# Designing a minibinder against SsgB

The target is the sporulation-specific cell division protein SsgB from Saccharopolyspora erythraea.

Target sequence: MRNDHVTLRSTAVFDLLAPQTPAVPVQVELRYDTRDPYAVVAAFRTGRAGWVEWVFARDLLADGLIAHAGVGDVTIRPAVDDPEVVVIELSSPSGHAVFEASAQELADFLDRTYDVVVPGNENLWVNVDDALTRLLPHDLS

Starting binder: MGMVILLLALILGKDAKVKVFVESEEDARELIEEVVEDLEENYPGYYATVRYDEVLGAWEIRVYDEDDELEAIIEVYLYEEYRRQ

Modelled complex:
Amino acid sequence: MRNDHVTLRSTAVFDLLAPQTPAVPVQVELRYDTRDPYAVVAAFRTGRAGWVEWVFARDLLADGLIAHAGVGDVTIRPAVDDPEVVVIELSSPSGHAVFEASAQELADFLDRTYDVVVPGNENLWVNVDDALTRLLPHDLS
Amino acid sequence: MGMVILLLALILGKDAKVKVFVESEEDARELIEEVVEDLEENYPGYYATVRYDEVLGAWEIRVYDEDDELEAIIEVYLYEEYRRQ
Repeated sequence: MRNDHVTLRSTAVFDLLAPQTPAVPVQVELRYDTRDPYAVVAAFRTGRAGWVEWVFARDLLADGLIAHAGVGDVTIRPAVDDPEVVVIELSSPSGHAVFEASAQELADFLDRTYDVVVPGNENLWVNVDDALTRLLPHDLS
Repeated sequence: MGMVILLLALILGKDAKVKVFVESEEDARELIEEVVEDLEENYPGYYATVRYDEVLGAWEIRVYDEDDELEAIIEVYLYEEYRRQ
């Protein structure tokens, strides 16, 4: 098991599409931490204070850069008419939000994560005993 | 432009229960004030209630429209406390 953990960070701007208003630019920090090597975090800045975090599978992001990927709460796909744009949709039972992001910036971030953890090698960073402890210590869940 | 969190919460709707993280109680107070001010400035007739929910360990902002319909819920957490749970 690898234990020389690192965190990668990158900044981006996602455009939140809203009905009847111009798109709203949102500052986003992308994070990849080898403690959770299967996931990418997007931290959306909400104003002067505070942020919202969304966690995506790294493979979902990778697949979504090429074709429509995901079901349910998060989908990612290339924009139909613009190869430089990726569409990210976040859904709830009561609504759904659409972001547009730079395909190149997302691809560059993924490539940085692949330099640290090659796809298929994520299991080398996972501590099975720690994972089991988080699932079992207080109940059977 | 108003706060992104209010717009995102209204778009996703009340079932999303959007979670916002802050680093301190002072930041929570500032964020809550900004949300309420943004609502009053940009959404005529809308209003919010704010309370600390001891079960969640978060401030809950409930946003209502002109017809008293609940439109959005925003939960504000101290990040270090949330992460430990």

All structures and binding effects described here are predicted by computation, and none is measured.

## The first helix and the loops around it

The first variant combines two binder replacements, D15Y and E34W. D15, in the loop after the first helix, lies against target P93 and S94, while E34, in the second helix, forms a salt bridge with target R48. The variant ranks far worse, so the starting design remains the current lead. No reliable bound structure emerges. Losing the charge pair or fitting in bulky rings could be costly, but the effects cannot be separated.

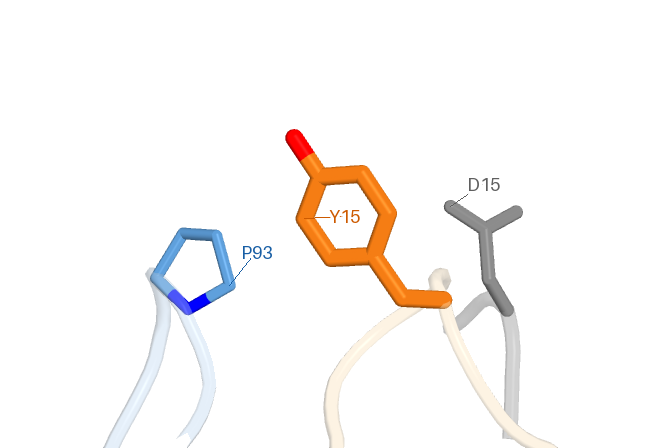
D15Y near target P93, with the old binder overlaid on the new pose; old side chains are gray, new ones orange and target residues blue. Dashes in these pictures mark polar contacts in a single prediction; the description keeps to bonds found in a majority of the models.

M1S changes the binder's first residue, which has no stable contact with the target. The ranking is essentially unchanged, and the replacement is not kept. Serine only grazes target T46 and G47, suggesting that this side chain contributes little.

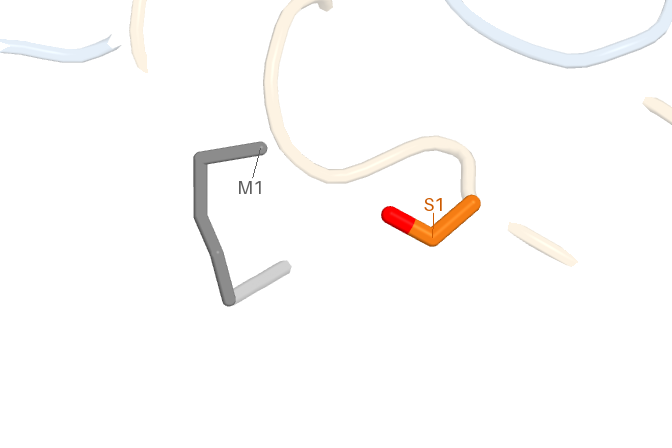
M1S, with the old binder overlaid on the new pose and no target residue near enough to draw.

Next come I5T and D15K. Binder I5 rests on target T46, and D15 hydrogen-bonds through its backbone to target S94. This pair ranks far lower and is dropped. T5 gains hydrogen bonds to target T46, but K15 loses the bond to S94 and the contact with P93, and binder L12 separates from target W54 and L90. The new polar contacts probably cannot repay that disturbance.

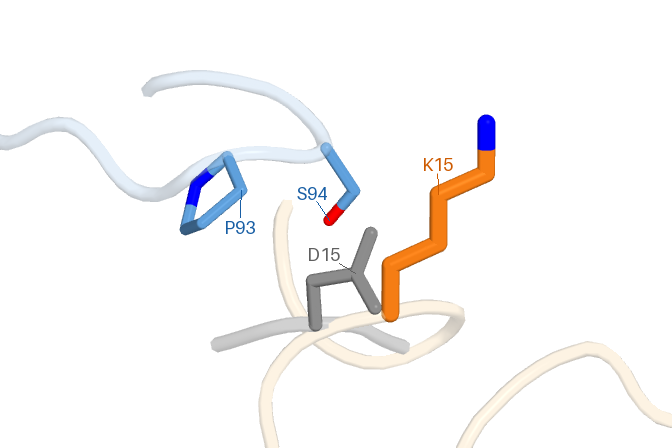
D15K beside target P93 and S94.

L12S is paired with V20M. Binder L12 nestles among target W54, L90, H96 and A97, its backbone bonding to target S92, S94 and G95; binder V20, in the first strand, touches target G50. The combination is expected to hurt greatly, and the current lead stays. The binder shifts, and S12 reaches only target G95 and H96, although M20 spreads across target G50 to V52. A small polar serine plausibly leaves the leucine's hydrophobic site unfilled.

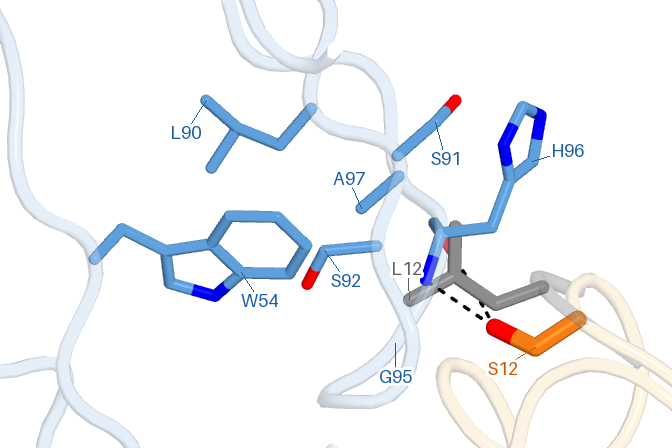
L12S among target W54, L90, S92, G95, H96 and A97.

Another variant makes L12M at that same site, together with K14R, where the binder's backbone bonds to target S94. It ranks far worse and is set aside. The model finds no dependable placement, so contacts cannot explain the result. Both replacements preserve general chemical character, which evidently does not guarantee a similar fit.

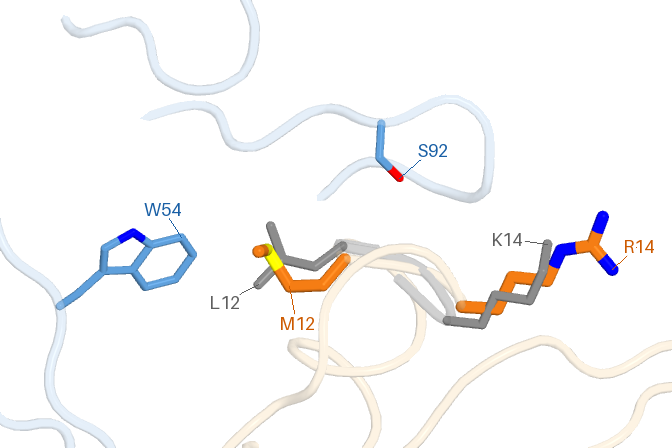
L12M and K14R near target W54 and S92, with the old binder overlaid on the new pose.

M3R and V4N alter the start of the first helix, where M3 brushes target T46 and V4 sits against target V26. The variant probably ranks lower and is not adopted. R3 finds no lasting partner, and N4 lies against target T46 instead of V26. Giving up a nonpolar contact between two valines may be part of the cost.

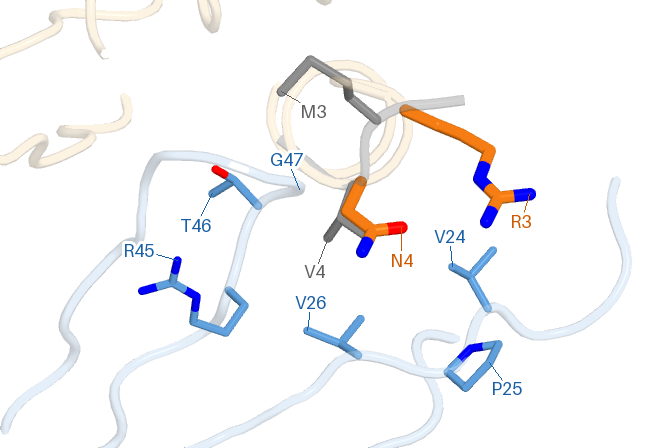
V4N and M3R with target V24, V26, T46 and G47.

## The two helices and the target's loops

I11A and L31E change one position in each of the first two helices. I11 contacts target A97, while L31 only skims target T46 and A49. This variant ranks better and becomes the current lead. A11 keeps the A97 contact and adds a backbone-to-backbone hydrogen bond with target H96, while E31 bonds to the backbone of target A49 and G50. Alanine may let the helix settle closer, and glutamate can accept hydrogen bonds that a leucine side chain cannot. Either or both could explain the gain.

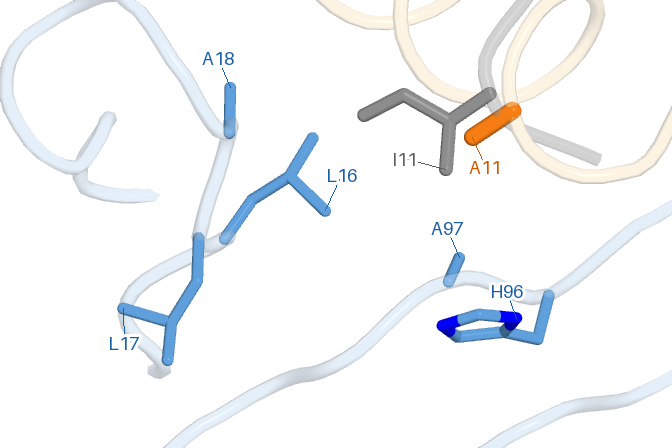
I11A with target L16, A18, H96 and A97.

D27L replaces a second-helix aspartate that lies against target A49. On its own, it ranks far lower, so D27 stays. L27 contacts target R48 instead, the binder shifts, and binder V4 and L8 lose their respective contacts with target V26 and W54. A small acidic residue may help position the helix beside this arginine-bearing loop, although D27 shows no salt bridge.

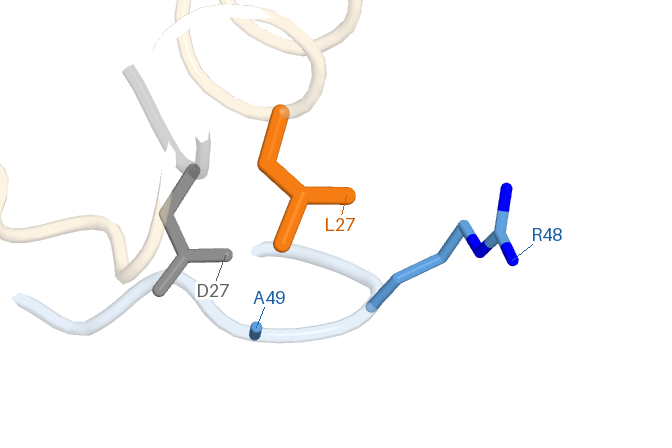
D27L beside target R48 and A49.

Four replacements arrive together: M1S, I5A, L8M and K14P. M1 has no regular partner, I5 touches target T46, L8 lies on target W54 and F99, and the K14 backbone bonds to target S94. The set is expected to help, and all four enter the current lead. A5 and M8 keep the same partners, S1 remains free, and P14 only brushes S94, so the contacts offer no clear explanation. Alanine favors helices, methionine can adapt to aromatic surfaces and proline stiffens loops, but none can be credited individually.

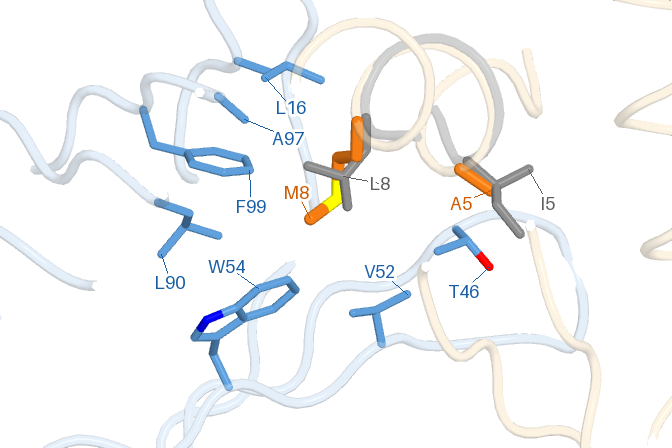
L8M and I5A with target T46, V52, W54 and F99.

M8Y and L12S lie about a helical turn apart. M8 contacts target W54 and F99, and L12 occupies the neighboring site by target W54 and L90. The ranking falls far below that of the current lead, and neither is kept. Y8 reaches target V52, L90 and F99, but S12 hardly meets the target, and binder A11 loses its bond to target H96. As before, serine probably supplies too little nonpolar surface, though tyrosine's bulk may also contribute.

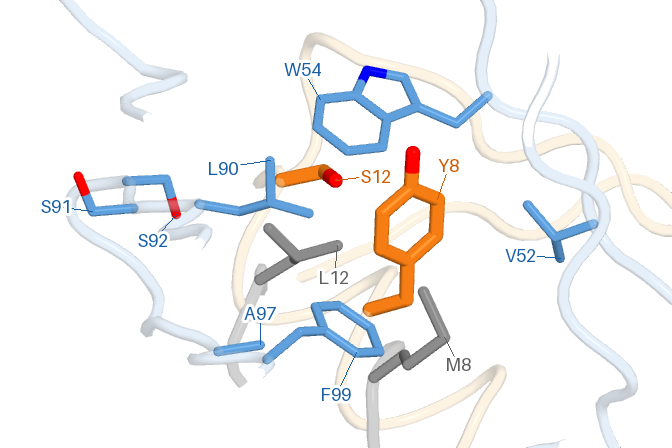
L12S and M8Y among target V52, W54, L90 and F99.

## The rim of the interface and beyond

E41R and E66P replace binder glutamates in the second helix and a later loop, neither in regular contact with the target. The variant ranks about level with the current lead, which is retained. The new residues also stay clear of the target, the likely reason that even a charge reversal matters so little.

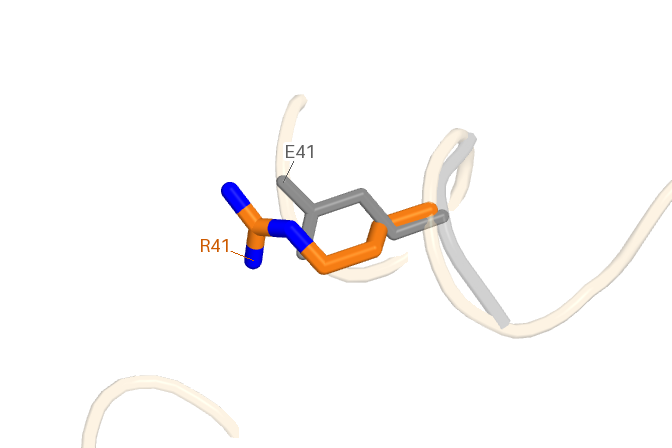
E41R, with no target residue near enough to draw.

P14L changes a binder loop residue that only grazes target S94. There is no appreciable change in rank, and proline stays. Leucine makes the same marginal contact, which suggests that proline's rigidity is not essential here.

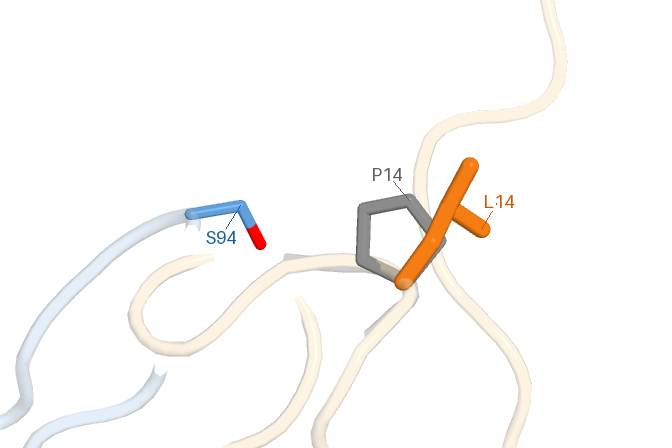
P14L beside target S94.

E31Q removes the charge from a binder side chain that, in the current lead, hydrogen-bonds to target T46. The two designs rank alike, so glutamate is kept. Glutamine preserves the bond and also rests against T46. Hydrogen bonding therefore seems more relevant than charge at this position.

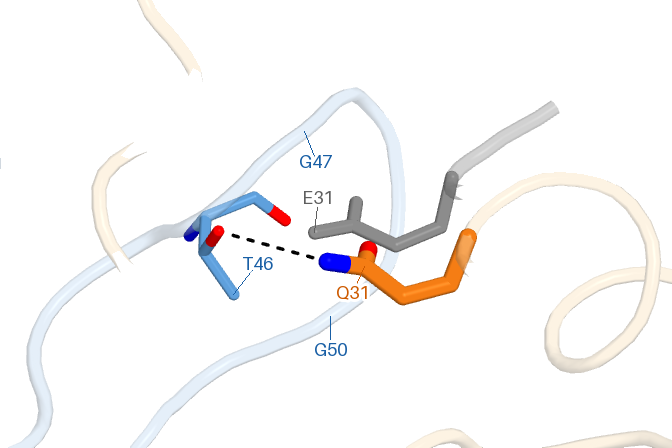
E31Q with target T46, G47 and G50.

## The surface around target W54 and L90

G2E, L12Q, D15G and A16G are made together. G2 lightly touches target T46 and G47, L12 fills its hydrophobic site, D15 contacts target P93 and S94, and A16 skims target S92. The variant ranks about the same and is not carried forward. Q12 retains contact with target L90 and backbone bonds to S92 and S94, while both new glycines disengage. The binder shifts, bringing E2 onto target V24 and L6 onto target L16 and V26. These contacts may offset the losses, so L12 and D15 are not indispensable in every arrangement.

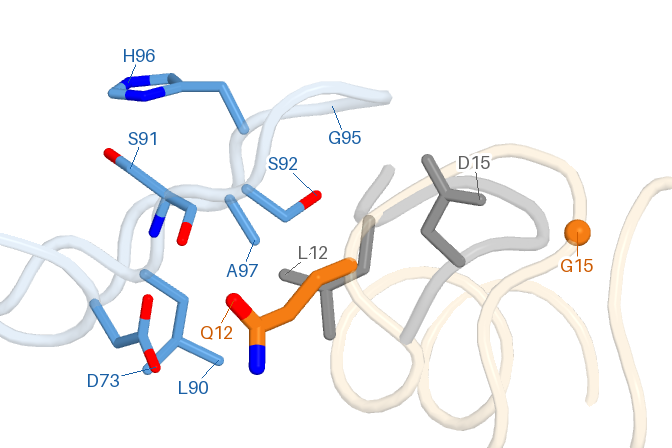
L12Q and D15G with target L90, S92, H96 and A97.

V18L lengthens a side chain in the binder's first strand that touches target V52. It ranks slightly higher and joins the current lead. L18 reaches target W54 as well as V52, and binder M8 gains contact with V52. The extra carbon probably fills out this hydrophobic cluster a little more completely.

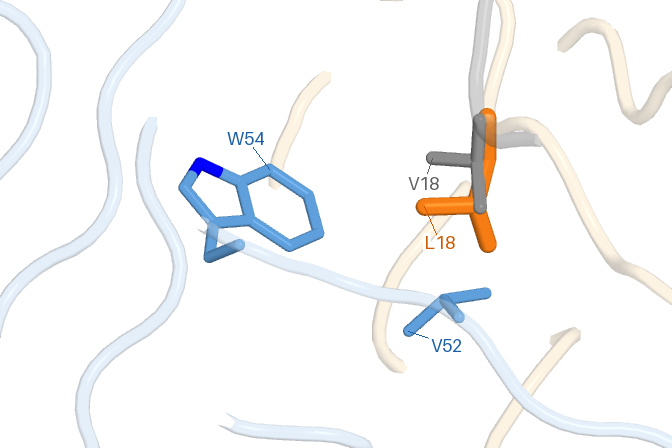
V18L against target V52 and W54.

## The interface as a whole

The best design overall carries M1S, I5A, L8M, I11A, K14P, V18L and L31E. It ranks far better than the start, and its interface is predicted with confidence.

Final binder: SGMVALLMALALGPDAKLKVFVESEEDAREEIEEVVEDLEENYPGYYATVRYDEVLGAWEIRVYDEDDELEAIIEVYLYEEYRRQ

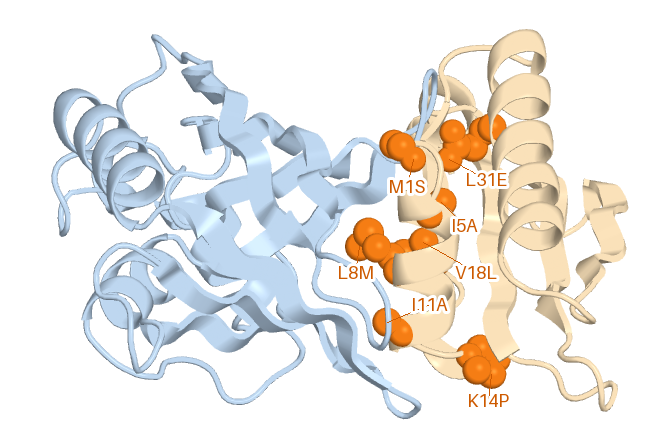
The final complex, with the target pale blue, the binder pale orange and side chains that differ from the start as orange spheres.

The predictions favor a binder that covers target V52, W54, L90 and F99 with medium-sized nonpolar side chains: methionine at binder position 8, leucine at 12 and, by a small margin, leucine at 18. Binder V4 and L7 extend this surface to target V26 and L16. Alanine suits binder positions 5 and 11, though its benefit, like that of M8, appears only in combinations.

Hydrogen bonds surround this core. The backbones of binder A11, L12 and D15 engage the target stretch from S92 to H96, while binder F21, never varied, pairs its backbone with that of target W51. Facing the target loop from T46 to G50, the favored binder residues are polar: aspartate at 27, glutamate or glutamine at 31, and glutamate at 34 opposite target R48.

The predictions argue most directly against leucine at binder position 27. Serine or methionine at 12 and tyrosine or lysine at 15 also warrant caution, although each is tested only alongside another replacement. Binder positions 1, 41 and 66 appear tolerant, and the replacements tried there offer little predicted gain on their own.